Refining a minibinder against a phage head-tail connector protein

The target is a phage gp6-like head-tail connector protein from Mycobacteriaceae. Its binding site combines a helical face, an exposed strand and the neighbouring loops.

The target sequence, possibly one domain of the protein: MAAVTATQLGAYLNRTLNTTQADAVITMVTSLAESYTRGVGFTDHIPNSEIAAVVLGASARVISNARGLEFSEQYGPQSVAFHAAFGSWTVAEVFCLNRFRRRSA

The starting design, an 88-residue minibinder: SYYFERILEFVKNNNPDYKEAAKFVEKIVKEIAKEKGVEVDIEKDKDKAFYEFSNGNTIALFAYPDNTIVLTMQEDGDVWFLQYTHQQ

Predicted structure:
């Protein structure tokens, strides 16, 4: 179990990132994945390594897309709000996430 | 998003803890469901809430141990994200 970090994302993209923005994007993508699986594959909001790889790749996609950063609001030292044109998971990402999706309903 | 802005304003004005935030978010979820004519699947715990609408839209609310609270609202691939820390 390993959280995706801004350091990993910067290394993945081979670029220096705004840490506040990168952390927020990673947290957003992580929470989207957790919502998708209904918590399966997560412990205390931390994904397993397979889901973490999906989060890393999707976060890189979001950070690389200028539209994903078109709105940003910060209203305190530990707060941020923004809008991202996330789109959808790729086919490969869905293939991975579906292995962890709970279908109890 | 109109509903996201209402949640953001509530958060700005009240600095809610997770329980207060979840109560307000659930009110918004009910309004969305009524307006859109959709059903909502709700799964809640003391530190997380998932709301999945029958049209595929989603809302997730999470609380972290450091009192950081995260809201993610997804609508047709657009995502509105809010993160804040509850003080006190």
């Amino acid at each position: 179990m390993a959280a995706v970090t801004a350091t990993q994302l910067g290394a993945y993209l081979n670029r220096t990132l705004n840490t506040t923005q990168a952390d927020a994007v990673i947290t957003m993508v992580t929470s989207l994945a957790e919502s998708y699986t209904r918590g399966v594959g997560f412990t205390d909001h931390i994904p397993n390594s397979e889901i973490a790889a999906v989060v890393l790749g999707a976060s890189a996609r979001v950070i690389s897309n200028a539209r994903g950063l078109e709105f940003s609001e910060q209203y305190g030292p530990q707060s941020v709000a923004f809008h991202a044109a996330f789109g959808s998971w790729t086919v490969a990402e869905v293939f991975c996430l579906n292995r962890f999706r709970r279908r109890s309903a | 998003s109109y509903y996201f802005e209402r949640i953001l304003e509530f958060v700005k004005n009240n600095n809610p803890d997770y329980k207060e935030a979840a109560k307000f978010v659930e009110k918004i979820v009910k309004e969305i469901a009524k307006e859109k004519g959709v059903e909502v699947d709700i799964e809640k715990d003391k530190d997380k809430a998932f709301y999945e609408f029958s049209n595929g839209n989603t809302i997730a609310l999470f609380a972290y141990p450091d009192n950081t609270i995260v809201l993610t609202m997804q609508e047709d691939g657009d995502v509105w994200f809010l993160q804040y820390t509850h003080q006190q």

The binder's fifth strand pairs with the target strand around Val80 to Ala84. Its sheet covers the target helix from Ala24 to Ser35, and its acidic residues meet target Arg38 and Arg102. Every structure and binding outcome described here is computed rather than measured. Each round makes one or more replacements in the best design so far.

Round 1 makes Phe4Ser, Asp41Glu and Phe62Tyr. Binder Phe4, in the first helix, rests on target Ala81, and Asp41, in the first strand, forms a salt bridge with target Arg38. Phe62, in the third strand, lies against target Ser31, Glu34 and His45. Applied to the starting design, the set is predicted to favor binding, and all three are carried forward. Ser4 has no lasting contact, Glu41 keeps the bridge, and Tyr62 adds hydrogen bonding to target Ser35. The new hydroxyl plausibly suits this polar patch, though its effect is not isolated.

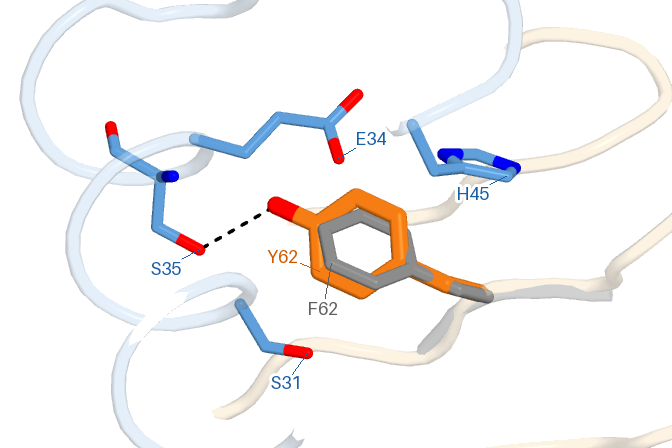
Phe62Tyr, with the old side chain in gray, the new one in orange, and target Ser31, Glu34, Ser35 and His45 in blue. Only one of the repeated predictions is pictured each time, with dashes for its possible hydrogen bonds; some don't hold up in repeat predictions, and the text doesn't count them.

Round 2 makes Ala60Met in the third strand, where alanine just grazes target Ser35. The replacement leaves the predicted hold looser than in the best design so far and is dropped. Met60 presses on target Ser31 and Ser35, while binder Tyr62 loses its hydrogen bond to the Ser35 side chain. The added bulk probably disturbs a neighbouring polar contact.

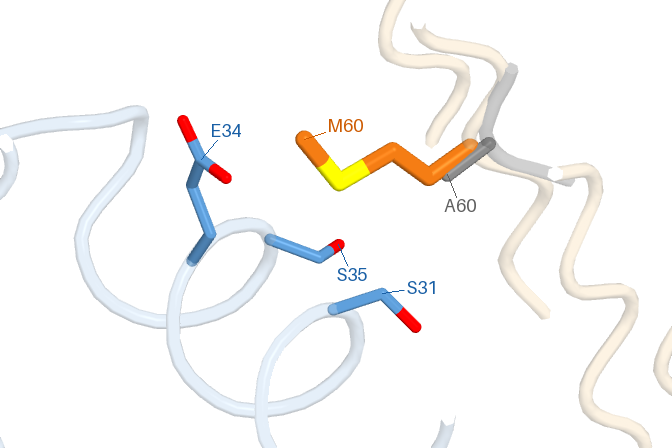
Ala60Met beside target Ser31, Glu34 and Ser35.

Round 3 pairs Thr72Asp with Trp80Tyr. Thr72, in the fourth strand, skims target Met28, Ser31 and Leu32, and Trp80, in the fifth, covers target Ala81 and His83. Benchmarked against the best design so far, the variant ranks far lower for predicted binding and is discarded. Asp72 meets target Leu32, and Tyr80 keeps only His83. Burying a charge against leucine is likely costly, and the smaller ring may add to the loss.

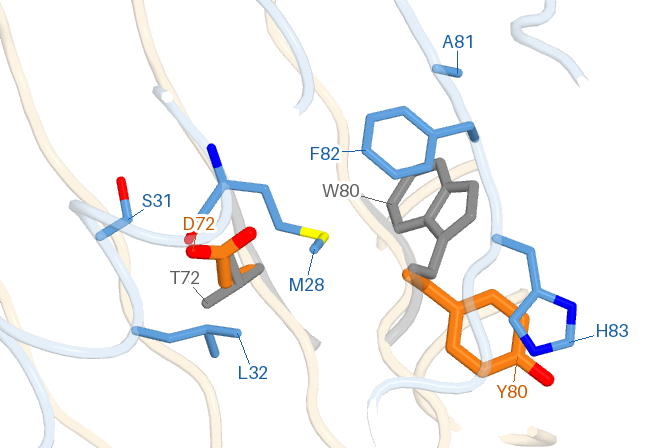
Trp80Tyr and Thr72Asp with target Met28, Ser31, Leu32, Ala81, Phe82 and His83.

Round 4 combines Phe50Leu, Val79Pro and Tyr84Lys. Phe50, in the second strand, touches target Ser35 and Arg38. In the fifth, Val79 contacts target Met28 and Leu32 and pairs with the Ala84 backbone, while Tyr84 touches target Ser79. Applied to the best design so far, the set is about neutral for predicted binding and is not kept. These contacts all persist, and Pro79 also nestles against target Ala84 and Phe86, but binder Glu41 and Glu43 lose their bridges to target Arg38. Gains and losses may cancel.

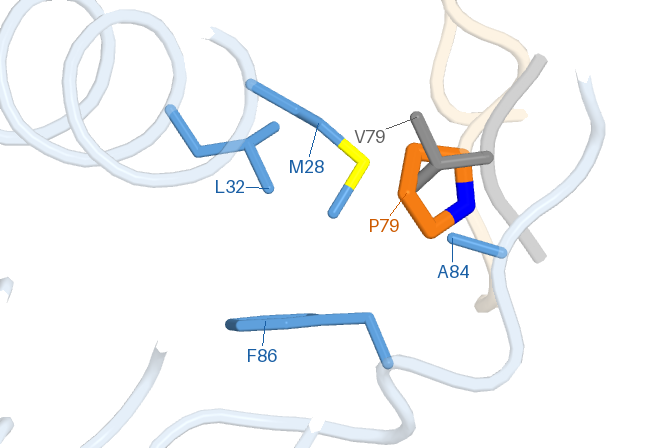
Val79Pro among target Met28, Leu32, Ala84 and Phe86.

Round 5 makes Lys12Leu and Val79Ile. Lys12, in the first helix, leans on target Tyr75, and Val79 sits against target Met28 and Leu32. The pair leaves the modelled hold far looser than in the best design so far and is rejected. Leu12 moves to target Ser72 and Gln74, and the Ile79 backbone bonds to target Phe86 and Gly87 instead of Ala84. The strand pairing appears to shift, which either replacement could cause.

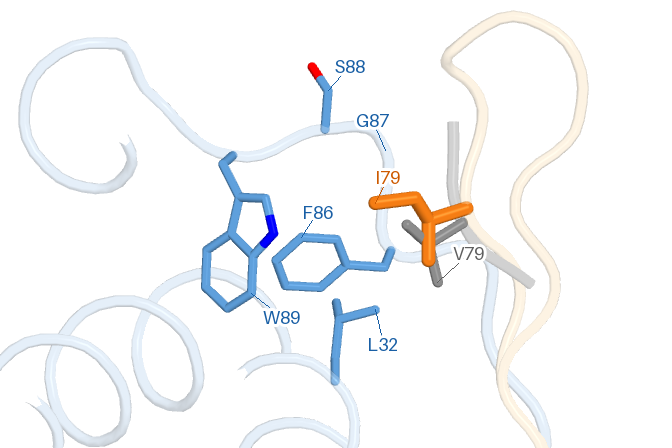
Val79Ile, with the old binder laid onto the new pose, near target Leu32, Phe86, Gly87, Ser88 and Trp89.

Round 6 brings Glu41Asp, Phe81Met and Thr85His. Glu41 bridges to target Arg38. In the fifth strand, Phe81 fits against target Ala24, Thr27, Met28 and Phe82, and Thr85 pairs with target Gln78. Measured by prediction against the best design so far, the variant ranks lower for binding and is set aside. The new residues keep these partners, and Asp41 adds a hydrogen bond to target Ser104, but binder Tyr62 loses its bond to the target Ser35 side chain. Flexible methionine may fill the hydrophobic patch less well than a flat ring, though the contacts do not settle this.

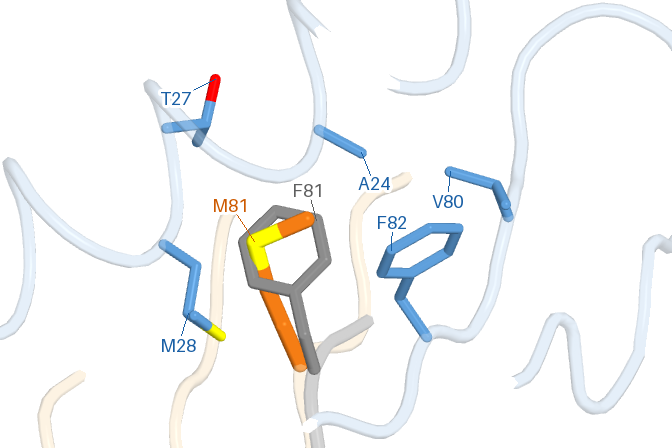
Phe81Met against target Ala24, Thr27, Met28, Val80 and Phe82.

Round 7 makes Ala63Pro in the third strand, where the backbone hydrogen-bonds to target His45. Applied to the best design so far, Ala63Pro is predicted to favor binding and is carried forward. The bond survives, binder Tyr64 gains contact with target Thr27, and binder Asp47 no longer sits near the like charge of target Asp44. Proline restricts the backbone and may steady a shape that suits the target.

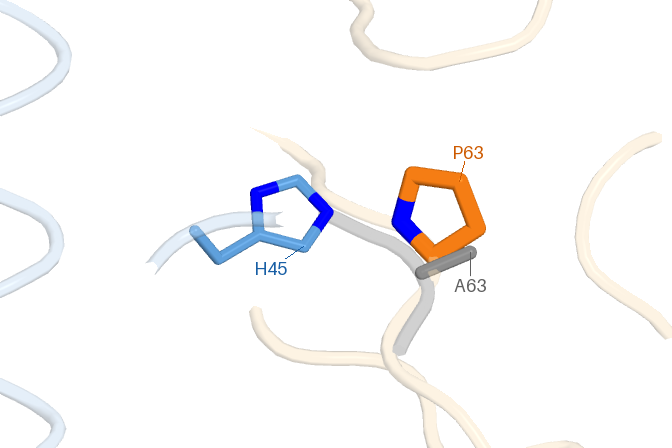
Ala63Pro next to target His45.

Round 8 makes Tyr51Phe at a second-strand position with no persistent target contact. It leaves the predicted hold about as it was, and the best design so far keeps tyrosine. Phe51 does not engage the target either, so the hydroxyl probably matters little to the interface.

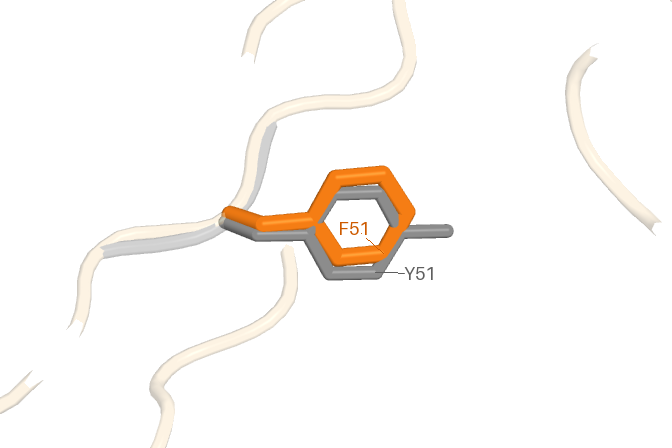
Tyr51Phe, with no target residue near enough to be drawn.

Round 9 joins Tyr62Trp and Asp78Ser. Tyr62 lies on target Ser31, Glu34 and His45 and hydrogen-bonds to Ser35, while Asp78, in the fifth strand, brushes target Ala84 and Ala85. Compared with the best design so far, the variant ranks lower for computed binding and is dropped. Trp62 touches target Glu34, Ser35 and His45 without the hydrogen bonding, and Ser78 stays peripheral. The larger ring probably cannot replace a well-placed polar group.

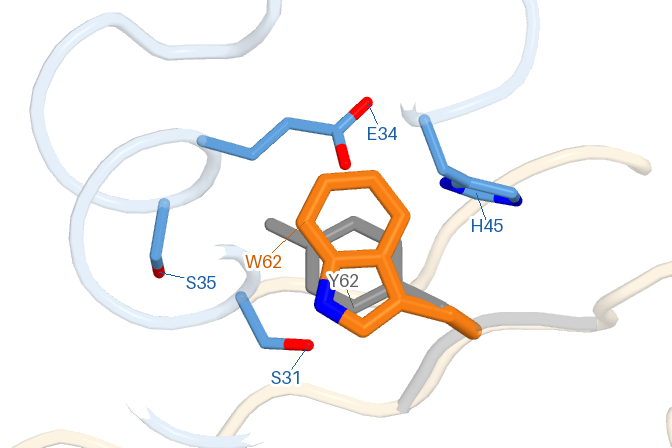
Tyr62Trp beside target Ser31, Glu34, Ser35 and His45.

Round 10 makes Glu43Gln in the first strand, where glutamate forms salt bridges with target Arg38 and Arg102. Applied to the best design so far, it is predicted to be roughly binding-neutral and is not adopted. Gln43 rests on target Arg38 without either bridge. Binder Glu41 and Glu52 still pair with that arginine, which may make this charge dispensable.

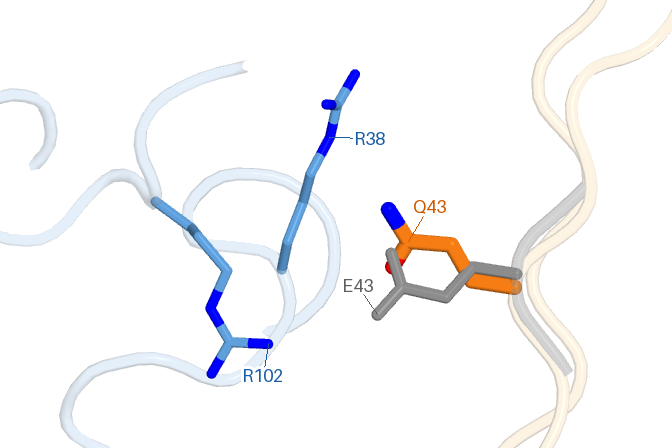
Glu43Gln with target Arg38 and Arg102.

Round 11 combines Ala60Glu, Asp78Glu and Gln83Asn. Ala60 lightly touches target Ser35, Asp78 skirts target Ala84 and Ala85, and Gln83, in the fifth strand, pairs with the target Val80 backbone. The set leaves the expected hold far looser than in the best design so far and is discarded. Glu60 hydrogen-bonds to target Ser31, Ser35 and the Leu32 backbone, Glu78 bonds to target His83, and Asn83 keeps its pairing. However, binder Tyr62, Val79 and Trp80 all lose contacts. As with methionine, a long side chain at position 60 may crowd its neighbours.

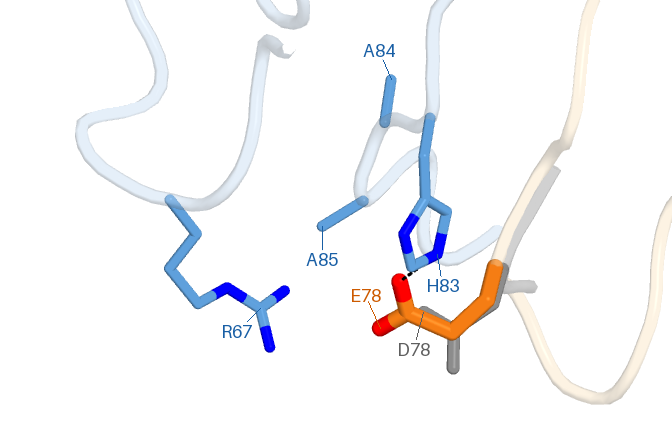
Asp78Glu near target Arg67, His83, Ala84 and Ala85.

Round 12 makes Val79Met, Phe81Trp and Gln83Phe. The old residues pair with the backbone of target Ala84, Phe82 and Val80, respectively, and the first two also contact target Met28. Benchmarked against the best design so far, the variant ranks far lower for predicted binding and is rejected. The binder cannot be placed reliably, so its new contacts are unknown. Enlarging three side chains on one face of the strand may prevent it from seating.

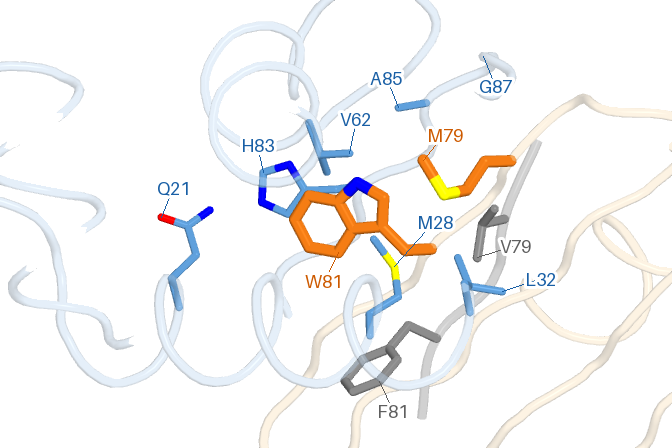
Phe81Trp and Val79Met with target Gln21, Met28, Leu32, Val62, His83, Ala85 and Gly87.

Round 13 makes Phe50Tyr and Glu52Gln in the second strand. Phe50 lies against target Ser35 and Arg38, and Glu52 bridges to that arginine. Applied to the best design so far, the pair is about neutral for modelled binding and is not kept. Tyr50 retains the packing, while Gln52 scarcely reaches the arginine. Again one acid seems expendable, unless the tyrosine compensates.

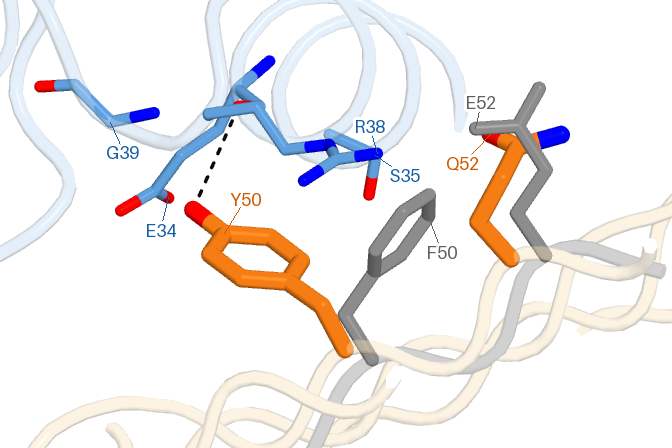
Phe50Tyr and Glu52Gln beside target Glu34, Ser35, Arg38 and Gly39.

Round 14 brings Ser1Leu, Lys12Asp and Phe81Trp. Ser1, at the binder's tip, grazes target His83, Lys12 rests on target Tyr75, and Phe81 contacts target Ala24, Thr27, Met28 and Phe82. The set leaves the predicted hold far looser than in the best design so far and is dropped. Leu1 has no steady partner and Asp12 hardly reaches target Tyr75. Trp81 trades target Ala24 for Val80, and binder Val70 leaves target Thr27. Both an oversized ring and weakened helix packing are plausible causes.

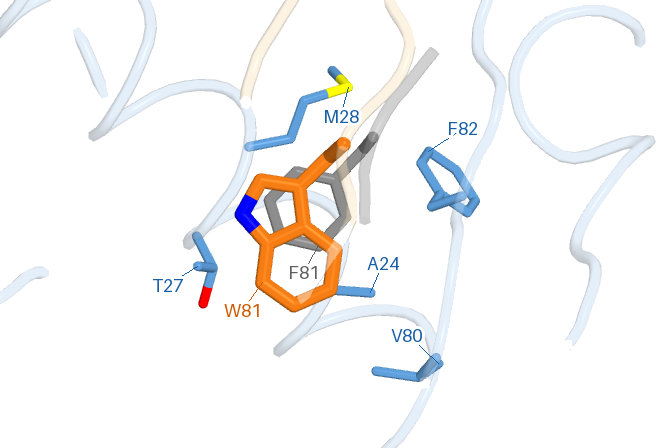
Phe81Trp against target Ala24, Thr27, Met28, Val80 and Phe82.

Round 15 pairs Tyr62His with Pro65Lys in the third strand. Tyr62 contacts target Ser31, Glu34, Ser35 and His45, while Pro65 has no regular partner. Set against the best design so far, the variant ranks higher for predicted binding, and both replacements are carried forward. His62 hydrogen-bonds to target Ser31 instead of Ser35 and stays against His45. Lys65 remains free, and binder Glu41 gains a bond to target Ser104. A compact polar ring may fit better here, although some contacts elsewhere are lost and Lys65 could contribute indirectly.

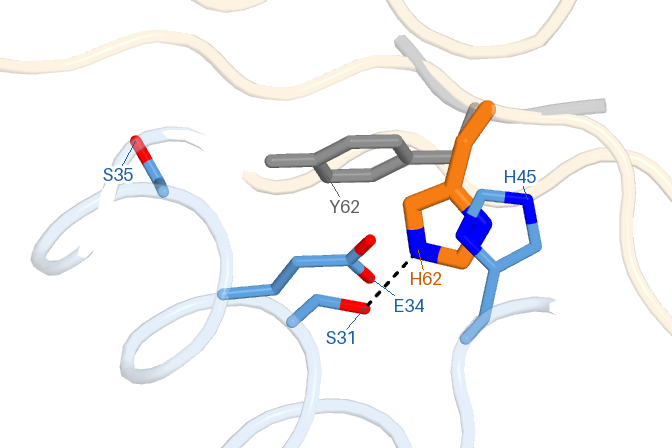
Tyr62His beside target Ser31, Glu34, Ser35 and His45.

Round 16 makes Phe50Ile, Val79Leu and Gln83Val. Phe50 covers target Glu34, Ser35 and Arg38, Val79 meets target Met28 and Phe86, and Gln83 pairs with target Val80. Applied to the best design so far, the set is predicted to disfavor binding strongly and is discarded. Ile50 loses target Glu34, Leu79 adds target Leu32, and Val83 stays paired, but binder Asp47 loses its hydrogen bonding to target His45. Extra bulk at 79 may displace the sheet, though no single replacement can be blamed.

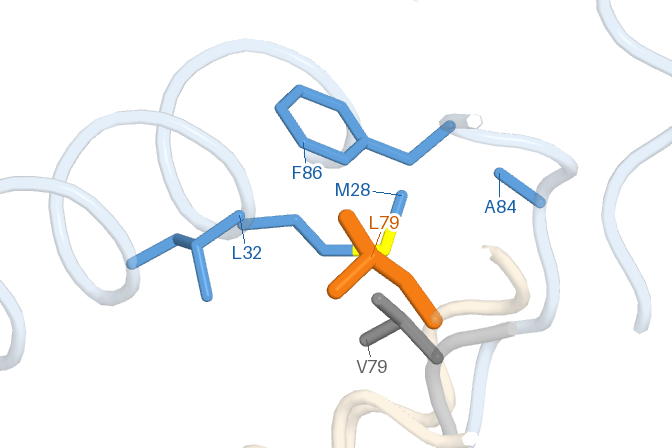
Val79Leu among target Met28, Leu32, Ala84 and Phe86.

Round 17 makes Leu8Asn and Asp78Ile. Leu8, in the first helix, now has no stable target contact, and Asp78 brushes target Ala84 and Ala85. The pair leaves the computed hold much as in the best design so far and is not adopted. Asn8 stays unengaged, and Ile78 settles on target Ala85. Both positions seem peripheral enough to accept quite different chemistry.

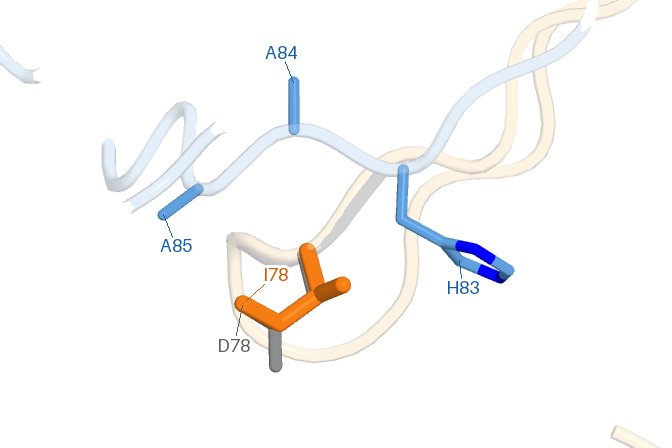
Asp78Ile near target His83, Ala84 and Ala85.

Round 18 combines Thr58Val, Val79Phe and Trp80Leu. Thr58, in the third strand, skims target Leu32, Val79 contacts target Met28 and Phe86, and Trp80 lies on target His83. Benchmarked against the best design so far, the variant ranks far lower for predicted binding and is rejected. Val58 grazes target Ser35, Phe79 adds target Leu32, and Leu80 keeps its partner. Binder Asp47 again loses its bonding to target His45, suggesting similar crowding at 79, though losing the tryptophan may also matter.

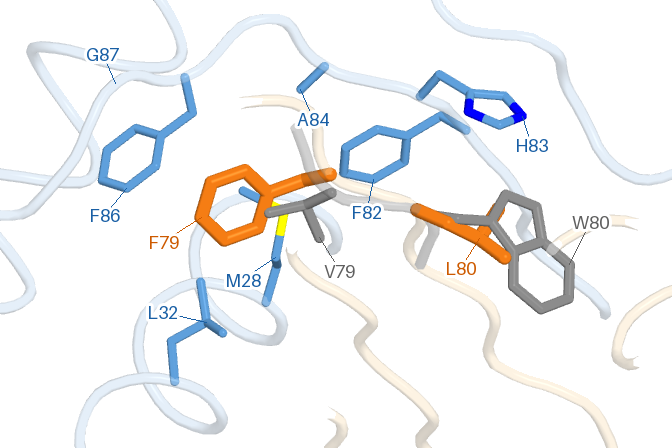
Val79Phe and Trp80Leu with target Met28, Leu32, Phe82, His83, Ala84, Phe86 and Gly87.

The best design overall comes from round 15 and carries Phe4Ser, Asp41Glu, Phe62His, Ala63Pro and Pro65Lys. It ranks far above the start for predicted binding, and its interface is modelled with confidence.

Its sequence: SYYSERILEFVKNNNPDYKEAAKFVEKIVKEIAKEKGVEVEIEKDKDKAFYEFSNGNTIALHPYKDNTIVLTMQEDGDVWFLQYTHQQ

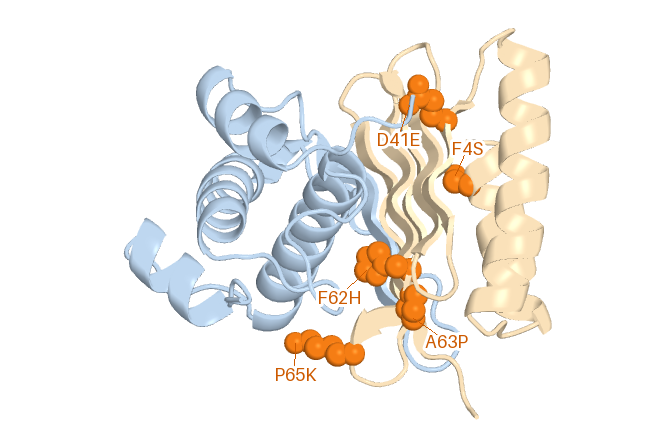
The whole final complex, with the target in pale blue, the binder in pale orange and the side chains that differ from the start as orange spheres.

The predictions favor a binder whose residues 77 to 85 pair with the target backbone from Gln78 to Gly87, with compact Val79 and aromatic Phe81 against the hydrophobic patch around target Met28. Over target Ser31, Ser35 and His45, they favor a small residue at binder position 60, a modest hydrogen-bonding ring at 62 and proline at 63. Acids at 41, 43 and 52 complement the target's arginines, although the charge at either 43 or 52 appears dispensable.

The predictions argue against long side chains at 60. With less certainty, because these replacements came in groups, they also argue against anything larger than valine at 79, methionine or tryptophan at 81, aspartate at 72, and replacing binder Lys12, Trp80 or Gln83. Overall, they favor side chains that fit the available space and preserve their neighbours' contacts over those that simply touch more of the target.